A phenylalanine on a loop, next to a proline, offers a binder a flat aromatic surface on this target, a bacterial JAB1/MPN/MOV34 metalloenzyme domain-containing protein. Nearby helices and a second loop add a mixture of hydrophobic and charged side chains.

Target sequence: MPATKELTLTQQIWDEISRHAAEAFPEECCGVILDHGKALEVRRCSNIQNTLHALDPETYRRTATTAYAMDPKELEAILQDAESRGTRIKAFYHSHPDHEAYFSEEDKAFATPFGEPTFPESIQIVISIYGRIVRRTLAFAWSDDKKDFVEIPLRKS

Starting binder, a 64-residue minibinder: MRKLKFKPDVRVLAVLSANGYLAEIAKDDDGRYYLRIWNDDLDEFDSFEITEDEAKELFKSRFR

Predicted complex (target, then binder):
Amino acid sequence: MPATKELTLTQQIWDEISRHAAEAFPEECCGVILDHGKALEVRRCSNIQNTLHALDPETYRRTATTAYAMDPKELEAILQDAESRGTRIKAFYHSHPDHEAYFSEEDKAFATPFGEPTFPESIQIVISIYGRIVRRTLAFAWSDDKKDFVEIPLRKS
Amino acid sequence: MRKLKFKPDVRVLAVLSANGYLAEIAKDDDGRYYLRIWNDDLDEFDSFEITEDEAKELFKSRFR
């Protein structure tokens, strides 16, 4: 059996995603962590959920306080940059203001739009934050054996 | 692709940018797939029924 997957973040990366979550509070934040081989890089992404809610509230029933949607132009630019530099998408992150860290069925559905993960090697990070104070951060990875996301250890280096 | 005259009741699979326009790939309860593109002039999504293969190709095109 292969070893259990885990994610290690440096203090700098940990602080940056936590700061993003605190700055966005009481709205969800989101973004990407790129792996350049010798260093990780956080790329913040704008949460356009409020825009989508305003444009089509029957389809996008929740606001940015309880949902997120990455700005597609920003995400496309991040993906193109990563491809052009040969870097990997290490993780995606988002925050849950005033809620626990869990990877919801909605999160899973967006990660597997056709029944298979779009980024099977990328980790999903969920940041639980209450009153601008991060309370817990969890990581989830796709398991081919279980055909589902499973929680993995998250370590600070 | 044929533009629909009504708004289908859908679940969104992906939000994307098509030539700078807000767009989305969506699916209804019957398993039909749609491309929806925001129309600033009309303040509504223009909806087009697409096949599953077309939906997968549009989704994958974001990685090129």
């Amino acid at each position: 059996m292969p070893a259990t997957k885990e994610l290690t973040l440096t203090q700098q990366i940990w602080d940056e995603i936590s700061r993003h979550a605190a700055e966005a509070f009481p709205e969800e934040c989101c973004g990407v962590i790129l792996d350049h081989g010798k260093a990780l890089e956080v790329r913040r992404c704008s949460n356009i959920q409020n825009t989508l809610h305003a444009l089509d509230p029957e389809t996008y029933r929740r606001t940015a306080t309880t949902a997120y949607a990455m700005d597609p132009k920003e995400l496309e630019a991040i993906l193109q940059d990563a491809e052009s530099r040969g870097t990997r998408i290490k993780a995606f992150y988002h925050s849950h203001p005033d809620h626990e860290a869990y990877f919801s069925e909605e999160d899973k559905a967006f990660a597997t739009p056709f029944g298979e993960p779009t980024f099977p090697e990328s980790i999903q990070i969920v940041i639980s934050i209450y009153g601008r104070i991060v309370r817990r951060t969890l990581a989830f990875a796709w398991s081919d054996d279980k055909k589902d996301f499973v929680e993995i250890p998250l370590r600070k280096s | 692709m044929r533009k629909l005259k009504f708004k289908p009741d859908v679940r969104v699979l992906a939000v994307l940018s098509a030539n700078g326009y807000l767009a989305e790939i969506a699916k209804d309860d019957d398993g039909r797939y749609y491309l929806r593109i925001w129309n600033d002039d009309l303040d509504e999504f223009d909806s087009f029924e697409i096949t599953e293969d077309e939906a997968k190709e549009l989704f994958k095109s974001r990685f090129r």

Every interface described here is a computer model, and every effect on binding is a prediction drawn from those models rather than a measurement.

At the start, the binder's strands face target Leu52, Leu55, Asp56, Tyr60 and Pro72, while its helix meets target Leu79, Pro113, Phe114, Thr118 and Phe119. Each round makes one or more swaps in the parent, the best design so far, and compares the result with it.

## Round 1: positions 13, 36 and 45

Together, p.Leu13Phe, p.Arg36Tyr and p.Phe45Trp give a poorer predicted binder. In the first strand, Phe13 keeps leucine's contact with target Pro113 and also reaches Phe114. In the third, Tyr36 gives up arginine's salt bridge to target Asp56 and finds no lasting partner. In the fourth, Trp45 lies against that aspartate as phenylalanine did. More aromatic surface is evidently no guarantee of improvement, though the cost cannot be assigned to one swap. The starting design remains the parent.

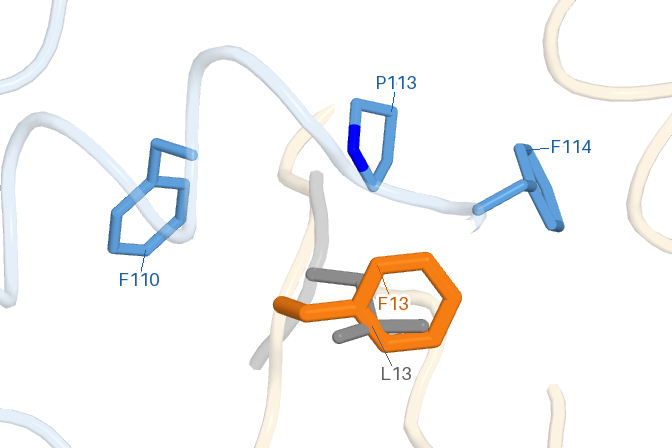
The p.Leu13Phe swap beside target Phe110, Pro113 and Phe114, with the old side chain gray, the new one orange and target residues blue. These views use one predicted model apiece and draw its polar contacts as dashes; only those that persist from model to model count as bonds in the text.

## Round 2: position 7

The loop swap p.Lys7Leu leaves predicted binding about the same. Leucine cannot reproduce lysine's salt bridge to target Asp56 and makes no consistent contact. Elsewhere, binder Arg62 pairs with target Glu76, and the backbone of binder Gly20 hydrogen-bonds to target Lys73. These gains may compensate, or the original bridge may be worth little, as is common when water competes for both charges. Lys7 stays.

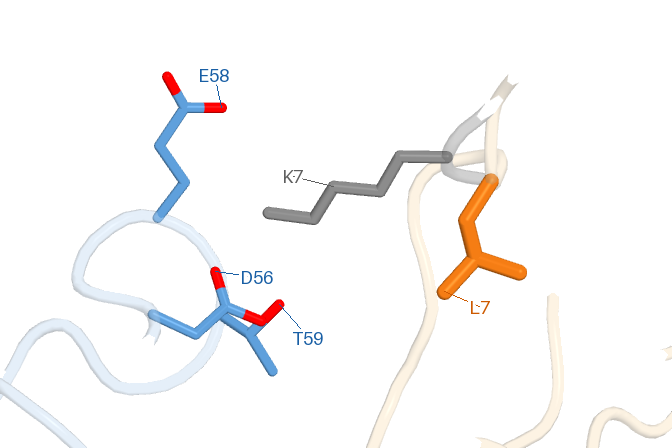
The p.Lys7Leu swap with target Asp56, Glu58 and Thr59.

## Round 3: positions 24 and 63

Combining p.Glu24Tyr with p.Phe63Leu is expected to help. Glu24, in the second strand, hydrogen-bonded to target Tyr60 and rested against it, but also put a negative charge near target Asp56. Neutral Tyr24 hydrogen-bonds to target Asp56 and Thr59, and its ring lies against Thr59 and Tyr60. In the helix, Leu63 retains target Phe119 but loses phenylalanine's contacts with Leu79 and Thr118. Binder Arg36 also loses its salt bridge.

The closer fit of Tyr24 to the target loop is a plausible source of the gain, but neither swap is tested alone. Both enter the new parent.

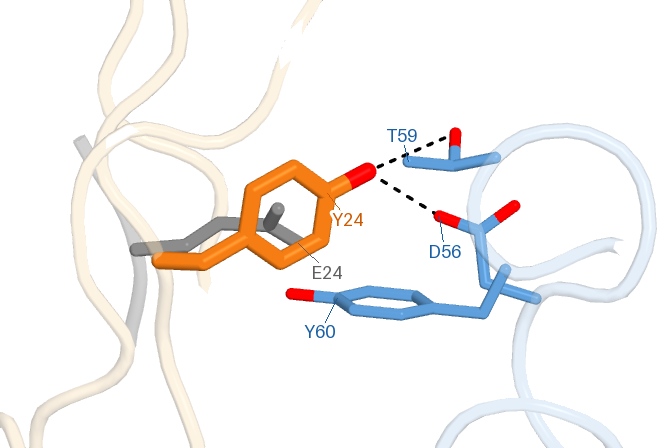
The p.Glu24Tyr swap with target Asp56, Thr59 and Tyr60.

## Round 4: position 56

On its own, p.Lys56Asn is expected to hurt. This helix residue touches target Phe114 before and after the swap, so the list of partners does not explain the loss. Lysine may suit the ring better because it offers a long hydrocarbon stem and a positive charge, both of which can interact favorably with an aromatic face. Asparagine is short and neutral. The parent keeps Lys56.

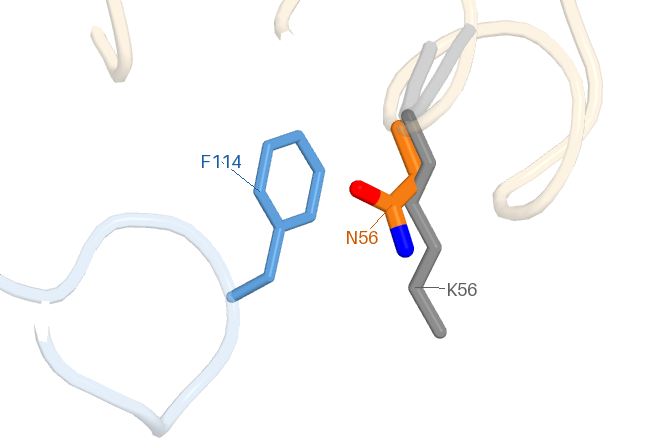
The p.Lys56Asn swap beside target Phe114.

## Round 5: position 17

Predicted binding is essentially unchanged by p.Ser17Leu. Serine, in the first strand, touches target Lys73, and the larger leucine reaches Pro72 as well. The extra contact brings no clear benefit, perhaps because it buries little surface, and the swap is dropped.

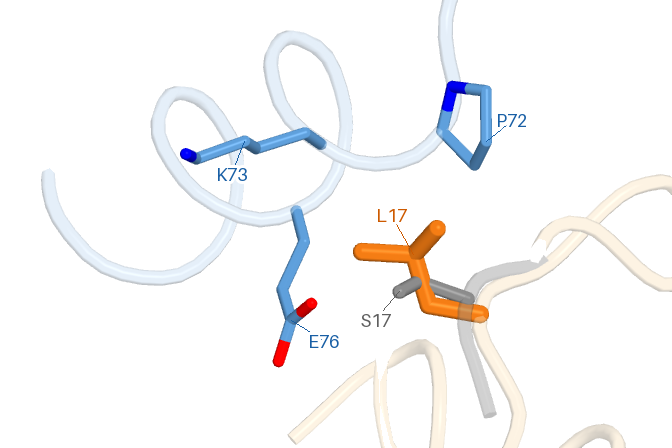
The p.Ser17Leu swap with target Pro72, Lys73 and Glu76.

## Round 6: position 62

The single swap p.Arg62Phe makes a better predicted binder. From the binder's helix, arginine leaned only on target Glu76. Phenylalanine keeps that contact and extends to Pro72 and Leu75. The likely advantage is that a rigid, nonpolar ring covers this hydrophobic part of the target helix better than a flexible, charged chain does.

The gain comes although binder Leu13 and Ser17 loosen their contacts and binder Asp9 now approaches the like-charged target Glu58. Phe62 is carried forward.

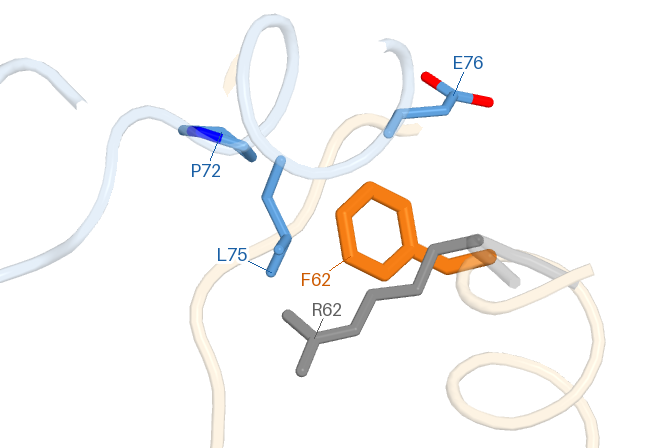
The p.Arg62Phe swap with target Pro72, Leu75 and Glu76.

## Round 7: positions 38, 45 and 56

With p.Trp38Val, p.Phe45Trp and p.Lys56Tyr, the design is a much poorer predicted binder. Val38, in the third strand, still meets target Leu55, but with far less surface than tryptophan. Trp45 keeps target Asp56 and loses Leu55, which Phe45 touches in the parent. Tyr56 remains on target Phe114, while binder Tyr33 loses contact with that ring.

Thinner cover over both target Leu55 and Phe114 could account for the decline, which the return of binder Arg36's salt bridge does not prevent. None of the swaps is kept.

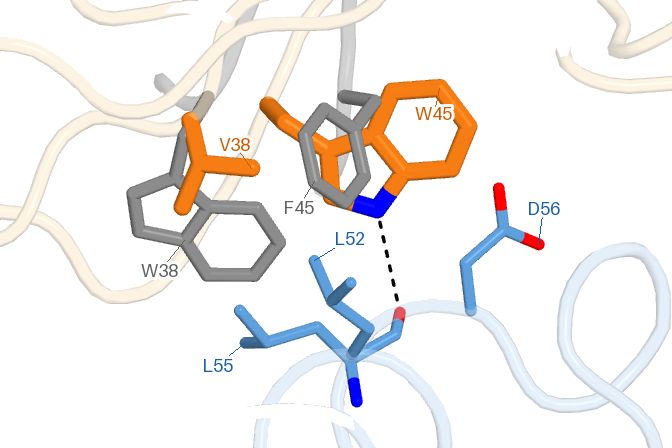
The p.Phe45Trp and p.Trp38Val swaps with target Leu52, Leu55 and Asp56.

## Round 8: position 44

Reversing a charge with p.Glu44Lys has no clear effect on predicted binding. Neither side chain engages the target from this fourth-strand position. Binder Asp9 is no longer close to target Glu58, without evident benefit. Glu44 is retained.

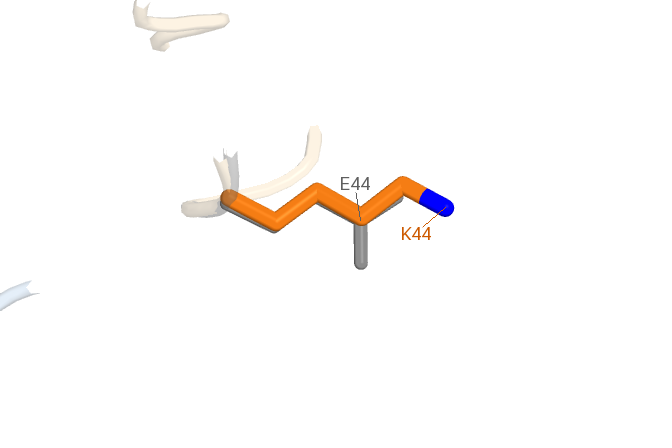
The p.Glu44Lys swap, with no target residue near enough to be drawn.

## Round 9: positions 45 and 63

The pair p.Phe45Leu and p.Leu63Phe is expected to hurt. Where Phe45 lay against target Leu55 and Asp56, leucine only grazes Asp56. Leu63 touches target Thr118 and Phe119 in the current parent, and phenylalanine adds Leu75. Since position 63 gains a partner while position 45 nearly leaves the interface, the missing ring at 45 is the likelier cause. The parent is unchanged.

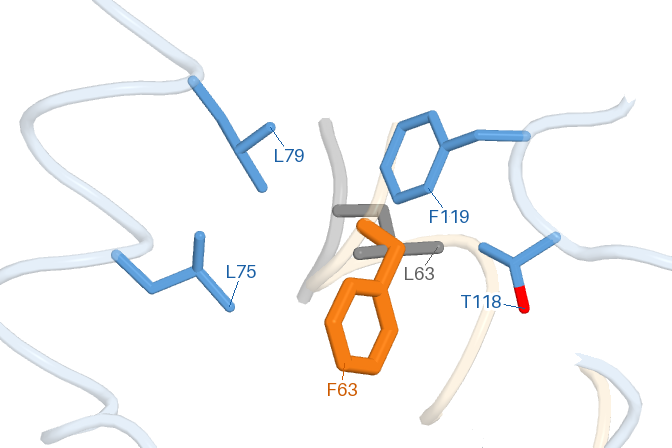
The p.Leu63Phe swap with target Leu75, Leu79, Thr118 and Phe119.

## Round 10: positions 22 and 55

Introducing p.Leu22Val and p.Ala55Val yields a far poorer predicted binder, with no reliable placement on the target. In the parent, second-strand Leu22 spans target Leu52 and Pro72, and helix residue Ala55 sits against target Phe114. Valine may be too short for the first role and too bulky for the second, but the uncertain model cannot confirm either idea. Both swaps are discarded.

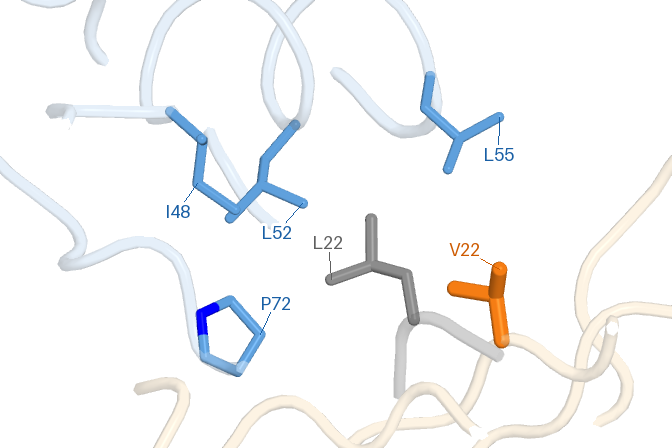
The p.Leu22Val swap with target Ile48, Leu52, Leu55 and Pro72.

## Round 11: position 60

After p.Lys60Ala, predicted binding stays about level. Neither residue makes a persistent target contact, so this helix position appears to contribute little to the interface. The parent keeps its lysine.

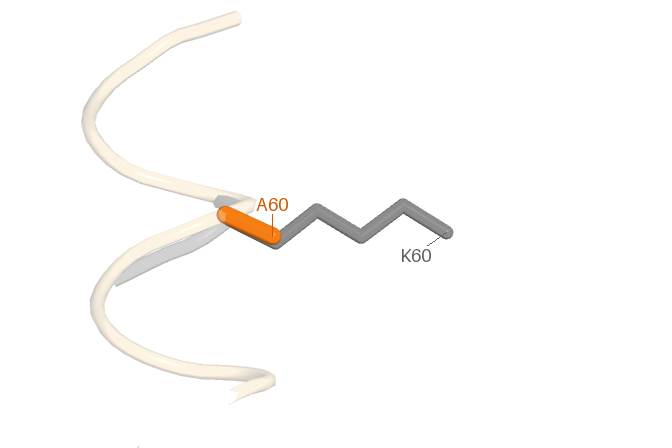
The p.Lys60Ala swap, with no target residue within drawing range.

## Round 12: positions 17, 55 and 59

The swaps p.Ser17Glu, p.Ala55Met and p.Phe59Asn together are expected to hurt greatly, and the binder's position becomes uncertain. In the parent, Ser17 only skims target Pro72, Lys73 and Glu76, whereas Ala55 touches Phe114 and the helix's Phe59 covers target Pro113, Phe114 and Thr118. Replacing that ring with a small amide while enlarging its neighbor could spoil the fit to the target loop, and the added charge at 17 may contribute. The variant is set aside.

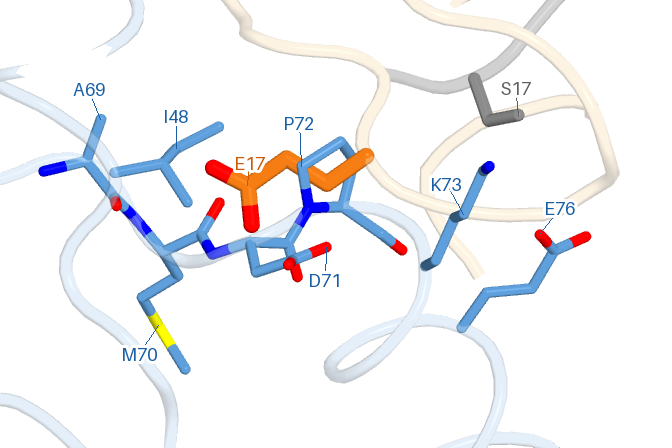
The p.Ser17Glu swap, overlaid on the parent's pose, with target Ile48, Pro72, Lys73, Glu76 and neighbors.

## Round 13: positions 18 and 63

Pairing p.Ala18Leu with p.Leu63Phe gives a comparable predicted binder. Position 18, in the first strand, has no regular target partner with either residue. Phe63 meets target Thr118 and Phe119, just as leucine does. Position 63 thus seems to accept either hydrophobic side chain, which supports suspecting position 45 in round 9. Neither swap is adopted.

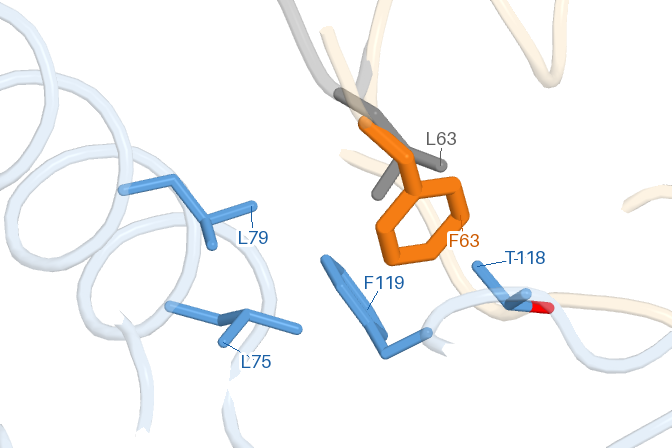
The p.Leu63Phe swap beside target Leu75, Leu79, Thr118 and Phe119.

## Round 14: positions 16 and 45

A much poorer predicted binder results from p.Leu16Ala with p.Phe45Asp, and no dependable binding arrangement emerges. Aspartate removes the ring that covered target Leu55 and would put a negative charge near target Asp56. Leu16, in the first strand, only brushes target Pro72, though shortening it might disturb the binder's own packing. The two effects cannot be separated, and the parent stands.

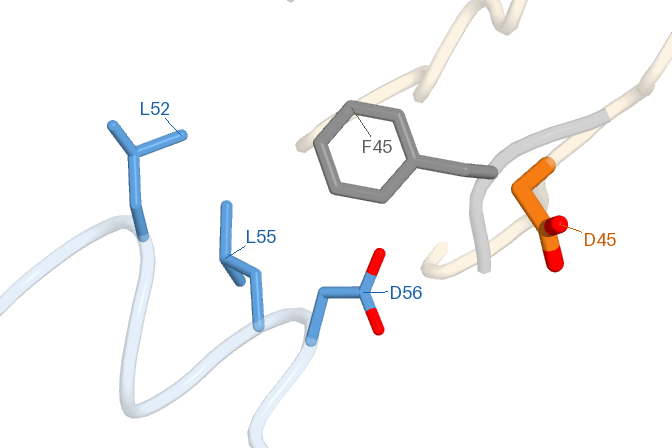
The p.Phe45Asp swap, overlaid on the parent's pose, with target Leu52, Leu55 and Asp56.

## Round 15: positions 13, 56 and 62

Making p.Leu13Glu, p.Lys56Glu and p.Phe62Leu at once is expected to hurt substantially. The binder shifts on the target. Leu62 merely grazes target Glu76, losing the ring's cover of Pro72 and Leu75. Glu56 still touches target Phe114 but reverses lysine's charge, and Glu13 brings another acid to the edge of target Pro113, where leucine made only light contact. The result agrees with rounds 4 and 6 without isolating a cause. No swap is retained.

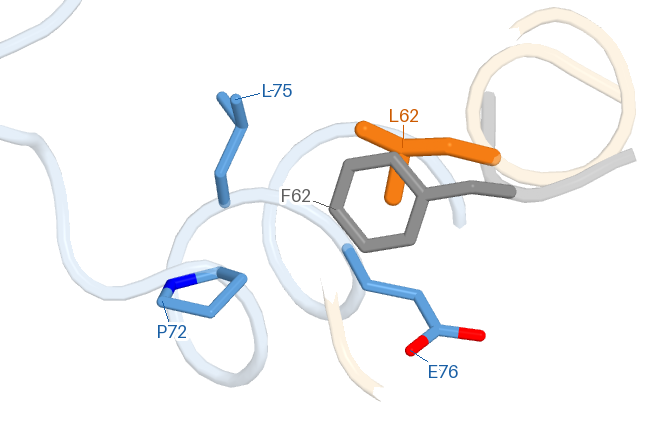
The p.Phe62Leu swap with target Pro72, Leu75 and Glu76.

## Round 16: positions 18, 19 and 24

Together, p.Ala18Val, p.Asn19Gly and p.Tyr24Asp give a better predicted binder. Neither position 18 nor loop position 19 holds a target contact before or after. Asp24 exchanges tyrosine's broader contacts for a hydrogen bond to target Tyr60. Meanwhile, binder Lys7 forms salt bridges with target Asp56 and Glu58, binder Val15 meets target Tyr60, and binder Asp9 no longer lies close to target Glu58.

The return of an acid at 24 shows that round 3 established no general rule against negative charge there. Aspartate is shorter than glutamate and may avoid target Asp56, while valine may favor the strand and glycine the adjoining turn. These remain inferences, and all three swaps are kept.

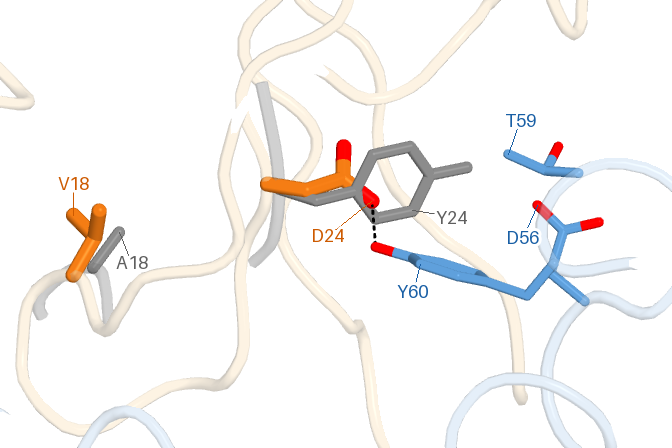
The p.Tyr24Asp and p.Ala18Val swaps with target Asp56, Thr59 and Tyr60.

## The resulting design

The round 16 design is the best overall, a far better predicted binder than the start, with a confidently modelled interface. Its net changes are p.Ala18Val, p.Asn19Gly, p.Glu24Asp, p.Arg62Phe and p.Phe63Leu.

Final sequence: MRKLKFKPDVRVLAVLSVGGYLADIAKDDDGRYYLRIWNDDLDEFDSFEITEDEAKELFKSFLR

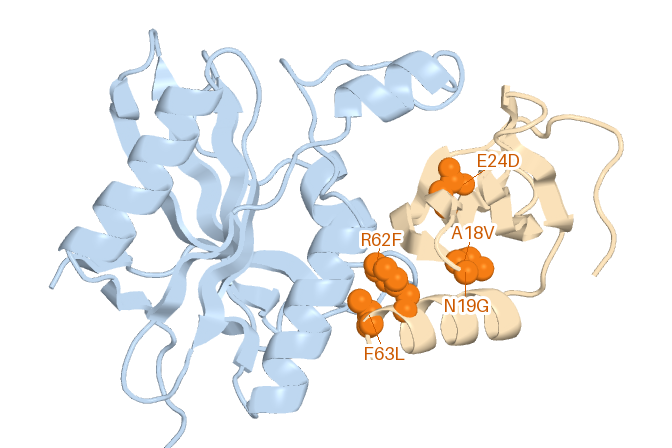
The final complex, with the target pale blue, the binder pale orange and side chains that differ from the start as orange spheres.

## What the target wants

The predictions favor hydrophobic cover over three areas. Target Pro72 and Leu75 suit a phenylalanine at binder position 62, the one improvement traced to a single swap. The loop around target Phe114 is held by binder Tyr33, Ala55, Lys56 and Phe59, with leucine or phenylalanine at 63 meeting target Phe119. Target Leu52 and Leu55 are covered by binder Leu22 and Trp38, with Phe45 alongside on target Asp56 and Tyr60.

At the polar loop, the models favor a hydrogen-bonding residue at binder position 24, with aspartate in the best design. Binder Lys7 and Arg36 pair with the target's acids, although each bridge can be lost without a net predicted penalty. Binder positions 44 and 60 offer little leverage.

The predictions argue against replacing binder Lys56 with asparagine. More tentatively, because the swaps came in groups, they discourage replacing Phe45, enlarging Ala55, or shrinking Leu22, Trp38, Phe59 or Phe62.